The target is Sortase B from Collinsella intestinalis: MGWITVSGTSIDLPVALPSKNKARDWYLDHDAWGKRSELGCPYLDVRCKERGAHLLVFGHRLGRSRHMFTELAGTHEQSTFDAIGNATWNSRAGSEVFEPVLSLVVDKDDALIQRFEFDSPSELRDWLTELLARSAAHTGNASDIALEARRALTLVTCAEARRGGRRRTLIVFATR

The starting design is a 63-residue minibinder: QSRRDARERLRNLFLELPDEDMERLYEALKKVRRRRGRKFDPFDFGDFTEEEIEEVLKEIERE

Here is the predicted structure of the unmutated complex.
Amino acid sequence: MGWITVSGTSIDLPVALPSKNKARDWYLDHDAWGKRSELGCPYLDVRCKERGAHLLVFGHRLGRSRHMFTELAGTHEQSTFDAIGNATWNSRAGSEVFEPVLSLVVDKDDALIQRFEFDSPSELRDWLTELLARSAAHTGNASDIALEARRALTLVTCAEARRGGRRRTLIVFATR
Amino acid sequence: QSRRDARERLRNLFLELPDEDMERLYEALKKVRRRRGRKFDPFDFGDFTEEEIEEVLKEIERE
């Protein structure tokens, strides 16, 4: 398992890593303990590499609950985004701090955010700059962060409270 | 302070333990909570004390 903490929220949660013994979306309805649960567990996209430039973590939104990634669902609103602090990613490799950069709303099938291969640091930075141009909310120094970024961490949850919505809120963090 | 230290210890167990051992950890936590007369919420990872985590580790080794 990995672990994610987000300052400014109650998010302090295990994150399921890819496993060859489980379906790619198995943690949508199984918790961190391996038990069936509608809450599930946050999980890393199977295409992510541990040392890759982009970590993509999916998590549920659960109505008015503070469970899982519910507190991230409104971050496309600037005032909600402004309350979000740093994300800390923990793995067996250690701890890494990512600062908040931007939030946007996409269709759940949007391919732009699902990029994991970058030939150079400048490709990552160009990609972040493109996301920033499309953002609904961002930090005041987002352009500087995007131009200096070394890795990105994206947390994904449903944008709508209603079940079956296709819109996703993405909050993107970066380390420099 | 004690609760913050226990949370870090639980996080380290999640980082280090294989997925196969998660159900053992769950059952040990549940047993420890029952013995202490406290409710076990499987989604509240911040509510454990250092003493509870130590007891859980002993429970796992006994099995």

The site includes the target's Trp3 and Pro14, on strands, and Trp33, in a loop, with charges supplied by Asp12, Asp31 and Lys35. The binder meets it with two helices and a loop. All structures and outcomes here come from computation, not from experiment. Each round alters the parent sequence, meaning the best design so far.

Round 1 puts tyrosine in place of Phe45, a loop residue lying against the target's Trp3, Leu13, Pro14 and Trp33, and leucine in place of Ile60, outside the interface. Predicted binding is higher, and both changes are kept. Tyr45 retains those contacts, and the binder's Pro42 now rests on target Trp33. The site seems to accommodate a hydroxyl on this ring, though neither change can be credited alone.

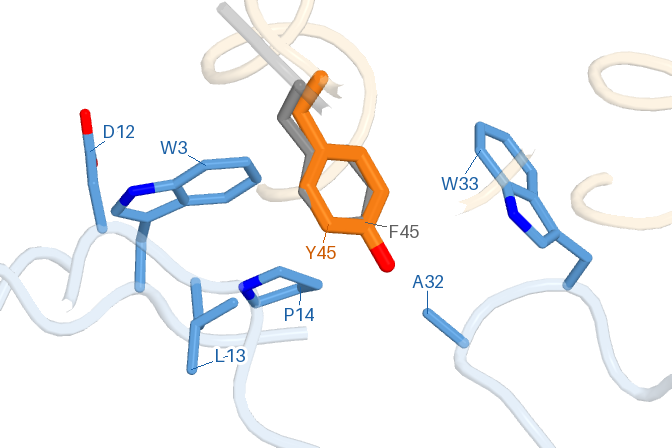
Tyrosine in place of Phe45, with the old side chain gray, the new one orange, and target residues including Trp3, Pro14 and Trp33 blue. In every panel, a dashed line is a polar contact in that particular model; a bond that most other predictions lack is treated as absent in the text.

Round 2 tries tyrosine in place of Arg11, which leans on target Trp3, and arginine in place of Leu17, which has no stable contact. Predicted engagement wanes sharply. The variant cannot be placed reliably on the target, so no contacts explain the loss.

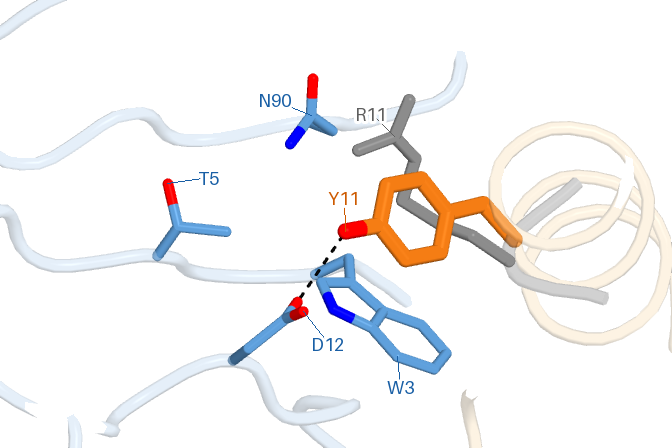
Tyrosine in place of Arg11, near target Trp3, Asp12 and Asn90.

Round 3 puts valine in place of Pro42, whose backbone hydrogen-bonds to target Trp33, and asparagine in place of Tyr45, which touches target Trp3, Leu13, Pro14 and Trp33. As modelled, the variant seems a much weaker binder. Its position is uncertain. Losing a broad ring, proline's rigidity, or both may undermine the loop.

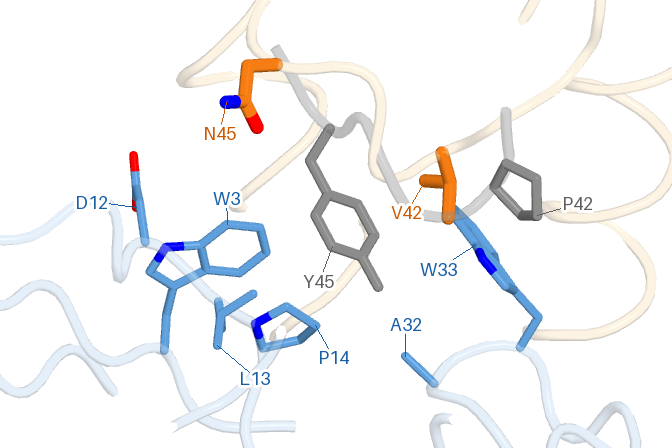
Valine in place of Pro42 and asparagine in place of Tyr45, overlaid on the parent's pose near target Trp3, Pro14 and Trp33.

Round 4 brings phenylalanine in place of Leu25, which contacts target Trp33, and tyrosine in place of Glu27, which forms a salt bridge with target Lys35. The predicted direction of binding is downward. No dependable complex emerges, but crowding and the lost charge are both plausible causes.

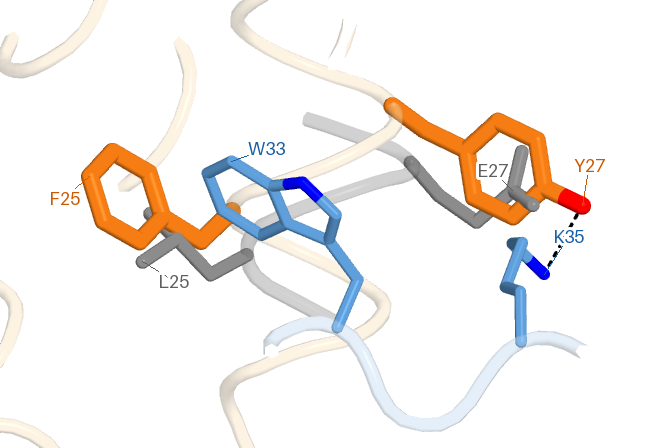
Phenylalanine in place of Leu25 and tyrosine in place of Glu27, with target Trp33 and Lys35.

Round 5 tests tryptophan in place of Leu15, nestled against target Gly2, Asn90 and Ser91, and glutamine in place of Glu23, which grazes target Trp33, Gly34 and Lys35. The computed verdict is far worse. The binding geometry is unresolved; tryptophan may be too bulky for leucine's niche.

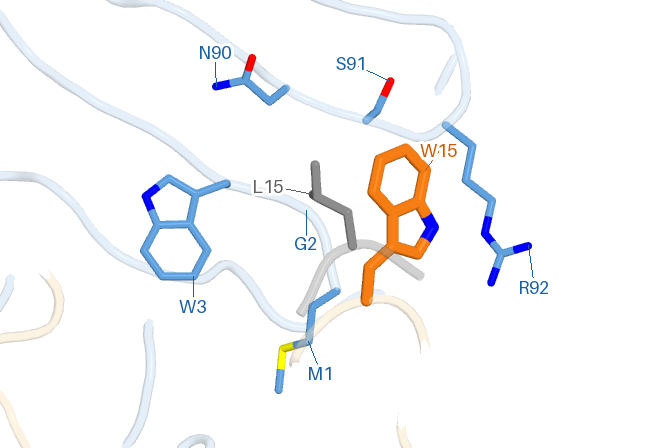
Tryptophan in place of Leu15, near target Gly2, Asn90 and Ser91.

Round 6 puts methionine in place of Phe14, which touches target Met1, Trp3, Pro14 and Trp33, and histidine in place of Phe43, which touches target Asp31, Leu39 and Met68. The variant is predicted to bind more tightly than the parent sequence, and replaces it. Met14 keeps those partners except Met1, which the binder's Met22 picks up. His43 hydrogen-bonds to target Asp31, while the binder's Asp19 loses a salt bridge to target Lys22. A polar ring plausibly suits the acidic neighbour, although flexible methionine may also contribute.

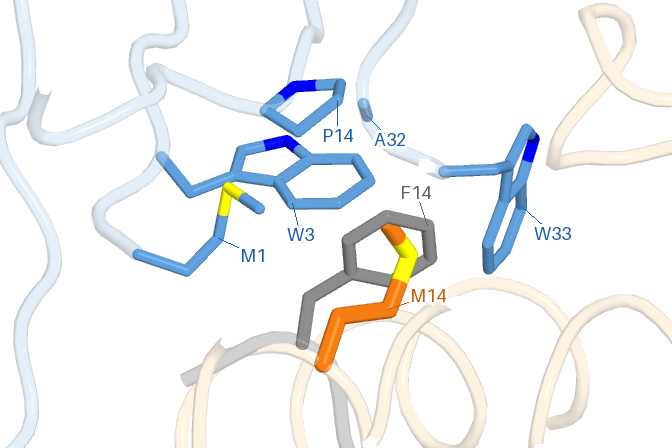
Methionine in place of Phe14, among target Met1, Trp3, Pro14 and Trp33.

Round 7 tries isoleucine in place of Arg7, which holds target Asp12 by a salt bridge and a hydrogen bond, and glycine in place of Pro42, a partner of target Trp33. Predicted binding is lower. Both new residues only skim the target, and the binder's His43 loses its hydrogen bond. Glycine may loosen the loop, but this round cannot separate the changes.

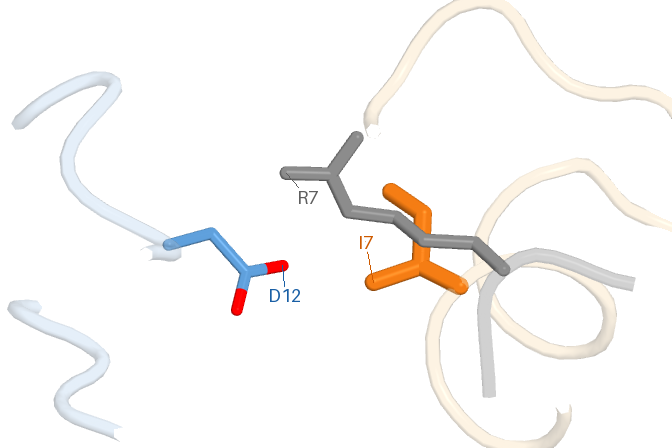
Isoleucine in place of Arg7, beside target Asp12.

Round 8 introduces tyrosine in place of Leu10, which lacks a regular partner, and valine in place of Asp19, which hydrogen-bonds to the backbone of target Met1. Modelled engagement wanes. Tyr10 merely brushes target Trp3 and Trp33, and binder positions 19 and 22 both let go of Met1. Valine's side chain cannot hydrogen-bond, which may account for part of the loss.

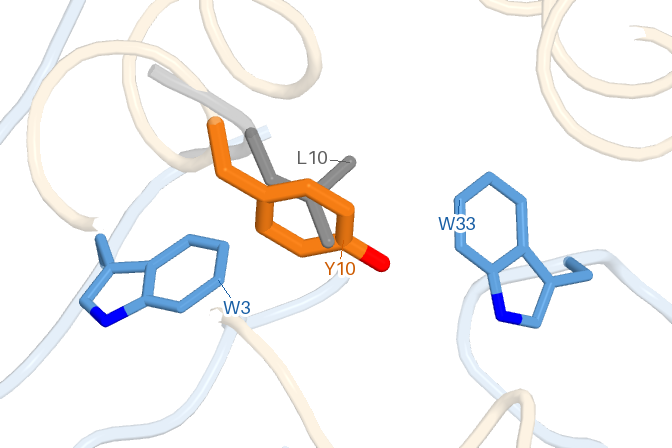
Tyrosine in place of Leu10, near target Trp3 and Trp33.

Round 9 pairs isoleucine in place of Arg7, the partner of target Asp12, with isoleucine in place of the noncontacting Leu10. The modelled variant seems a stronger binder and becomes the parent sequence. Ile7 lies against target Trp3 and Asp12, while Ile10 just reaches Trp33. The binder's Arg11 and Leu15 gain contact with target Asn90 and Met1 respectively, though its Met14 leaves Trp3. The salt bridge thus looks dispensable, perhaps offset by nonpolar packing, and suspicion for round 7 shifts toward glycine.

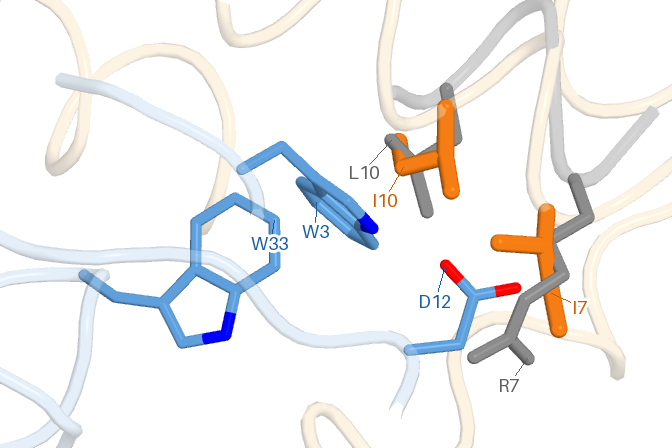
Isoleucine in place of both Arg7 and Leu10, with target Trp3, Asp12 and Trp33.

Round 10 puts isoleucine in place of Leu17, which grazes target Arg92, and arginine in place of Lys58, outside the interface. Predicted binding moves in neither direction, so the parent sequence stays. Contacts are unaltered, as one might expect of conservative, peripheral changes.

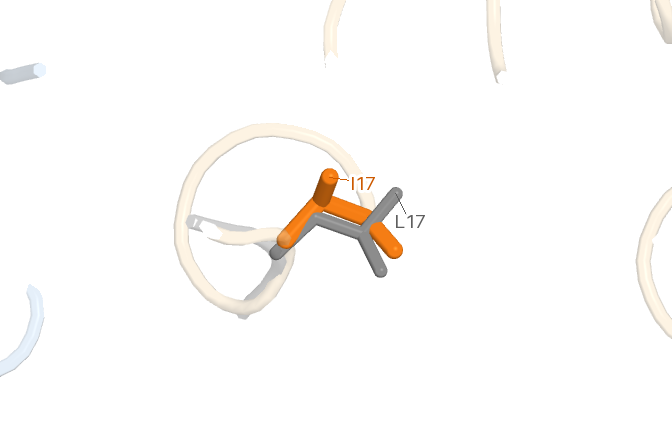
Isoleucine in place of Leu17, with no target residue close enough to draw.

Round 11 tests glutamine in place of Met14, which touches target Met1, Pro14 and Trp33, and isoleucine in place of Leu29, also against Trp33. The prediction is far worse, with no trustworthy arrangement of the complex. A polar amide may suit this greasy patch poorly, and isoleucine's branching near the backbone may disturb the fit.

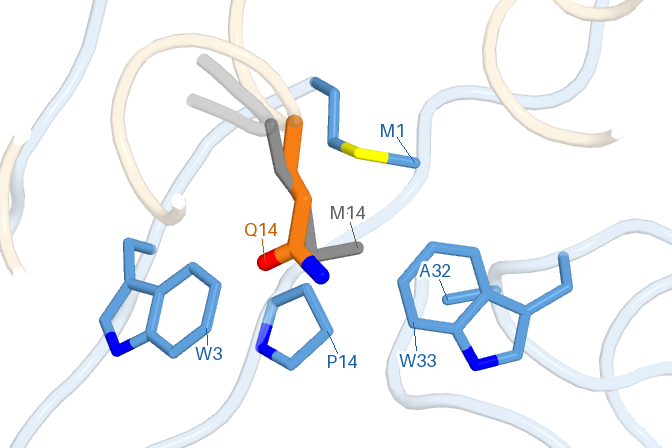
Glutamine in place of Met14, among target Met1, Pro14 and Trp33.

Round 12 brings leucine in place of Met22, which spans target Met1 and Trp33, and alanine in place of the noncontacting Arg62. The variant is expected to bind less tightly than the parent sequence. Leu22 makes only glancing contact, and the binder's Ile7, Asp19 and Glu27 lose their links to target Trp3, Met1 and Lys35 respectively. Leucine may lack methionine's reach.

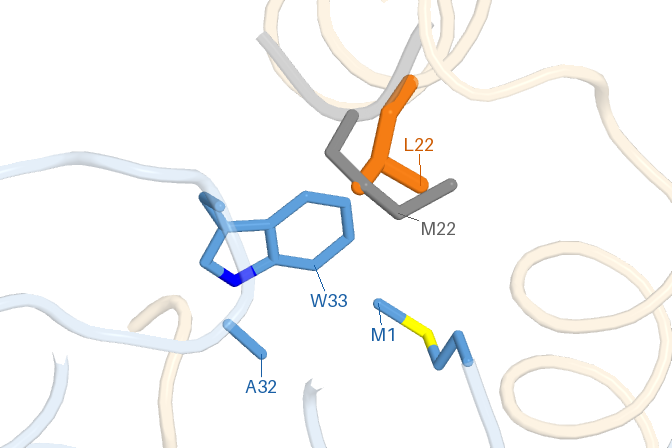
Leucine in place of Met22, near target Met1, Ala32 and Trp33.

Round 13 combines leucine in place of Met22, between those same partners, with isoleucine in place of Glu59, which has none. Predicted binding is lower. Leu22 again only skims the target, and the binder's Asp19 hydrogen bond and Glu27 salt bridge vanish, implicating the shared change.

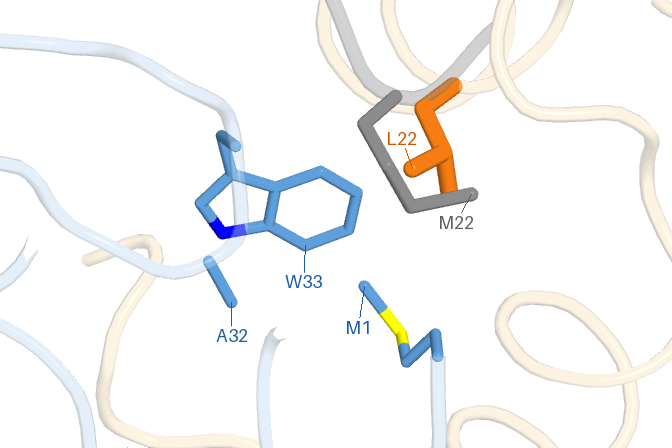
Leucine in place of Met22, beside target Met1, Ala32 and Trp33.

Round 14 puts methionine in place of both Ile7, which contacts target Trp3 and Asp12, and Glu27, which pairs with target Lys35. Computed engagement falls steeply. Met7 keeps only Asp12, Met27 finds no lasting partner, and contacts with target Met1 and Trp33 thin elsewhere. Lost charge pairing and poorer packing may both matter.

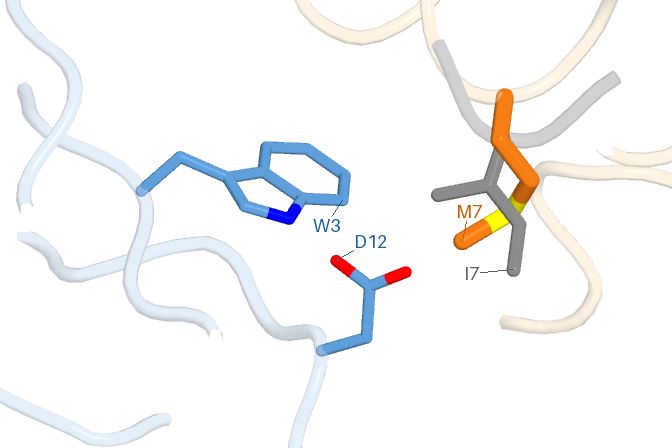
Methionine in place of Ile7, near target Trp3 and Asp12.

Round 15 tries proline in place of Glu23, now salt-bridged to target Lys35, and serine in place of the noncontacting Thr49. In the model the variant seems about equal as a binder, and it is not kept. Pro23 just brushes target Trp33. This bridge appears expendable, perhaps because the binder's Glu27 also pairs with that lysine.

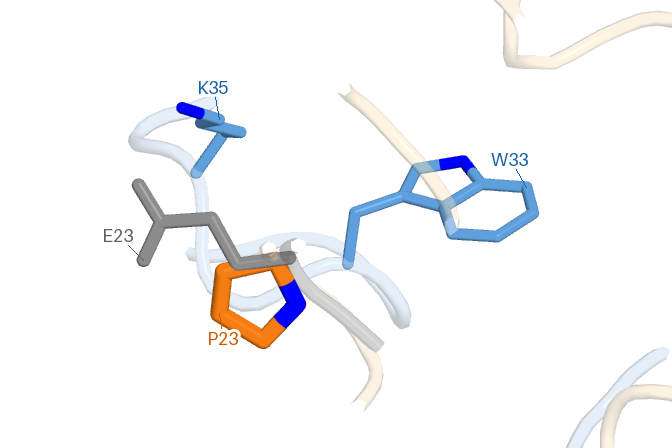
Proline in place of Glu23, near target Trp33 and Lys35.

Round 16 introduces valine in place of Ile7, against target Trp3 and Asp12, and lysine in place of Tyr26, against target Trp33 and Lys35. Predicted binding moves sharply downward. The shorter Val7 hardly reaches its partners. Lys26 still touches Trp33, but both salt bridges to target Lys35 disappear, possibly through repulsion between the lysines. New contacts from the binder's Met14 and His43 do not compensate.

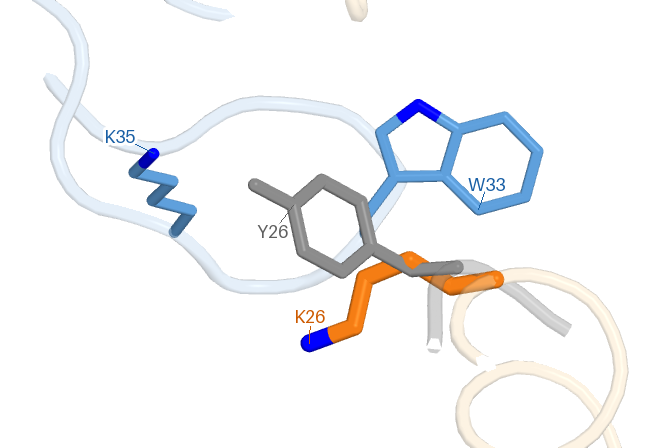
Lysine in place of Tyr26, beside target Trp33 and Lys35.

Round 17 tests methionine in place of Ile7, on target Trp3 and Asp12, and glutamate in place of Leu15, surrounded by target Met1, Gly2, Trp3, Asn90 and Ser91. The computed call is far worse. No reliable placement results; burying a charge at position 15 is a plausible cost.

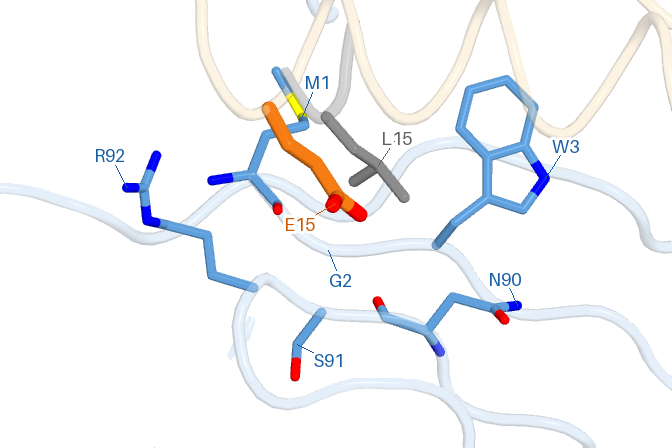
Glutamate in place of Leu15, among target Met1, Trp3, Asn90 and Ser91.

Round 18 puts leucine in place of Met22, against target Met1 and Trp33, and proline in place of the noncontacting Lys39. The complex is predicted to hold less tightly than the parent's. Leu22 retains only Trp33, and the binder's Asp19 hydrogen bond and Glu27 salt bridge disappear again. Similar losses with three different companion changes point to leucine as the cause.

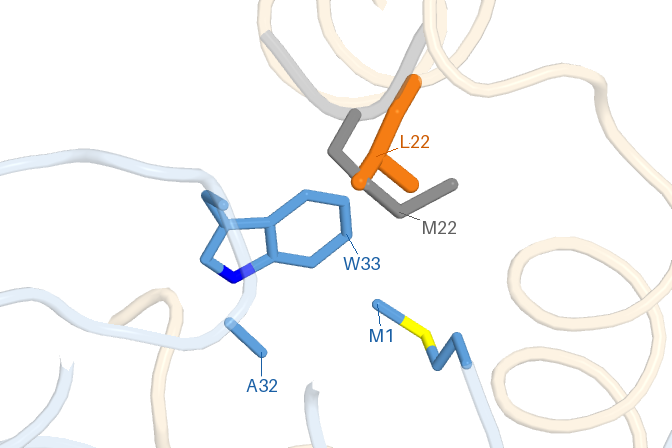
Leucine in place of Met22, with target Met1, Ala32 and Trp33.

The best design comes from round 9, carries Ile7, Ile10, Met14, His43, Tyr45 and Leu60, and is predicted to bind far better than the start: QSRRDAIERIRNLMLELPDEDMERLYEALKKVRRRRGRKFDPHDYGDFTEEEIEEVLKELERE

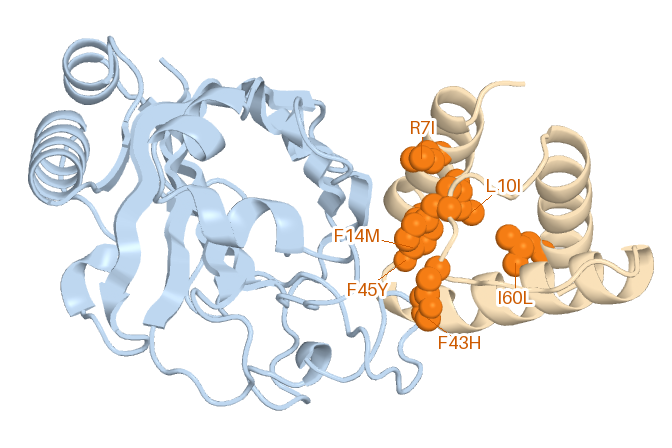
The final complex, with the target pale blue, the binder pale orange, and side chains that differ from the start as orange spheres.

The predictions favor a binder that covers the target's Trp3, Pro14 and Trp33 with well-fitted, largely nonpolar side chains. On the binder's first helix, that means Ile7, Met14 and Leu15, alongside the long side chain of Arg11. On the second, it means unbranched Met22, aliphatic Leu25 and Leu29, and aromatic Tyr26; in the loop, rigid Pro42 and an aromatic ring at 45. Around this patch, the favored design pairs its Asp19 with the backbone of target Met1, its Glu27 with target Lys35, and its His43 with target Asp31.

The clearest thing to avoid is leucine at binder position 22. More tentatively, since changes come in pairs, the predictions disfavor polar amides at 14 or 45, charge or great bulk at 15, positive charge at 26, and removal of Pro42 or the acid at 27.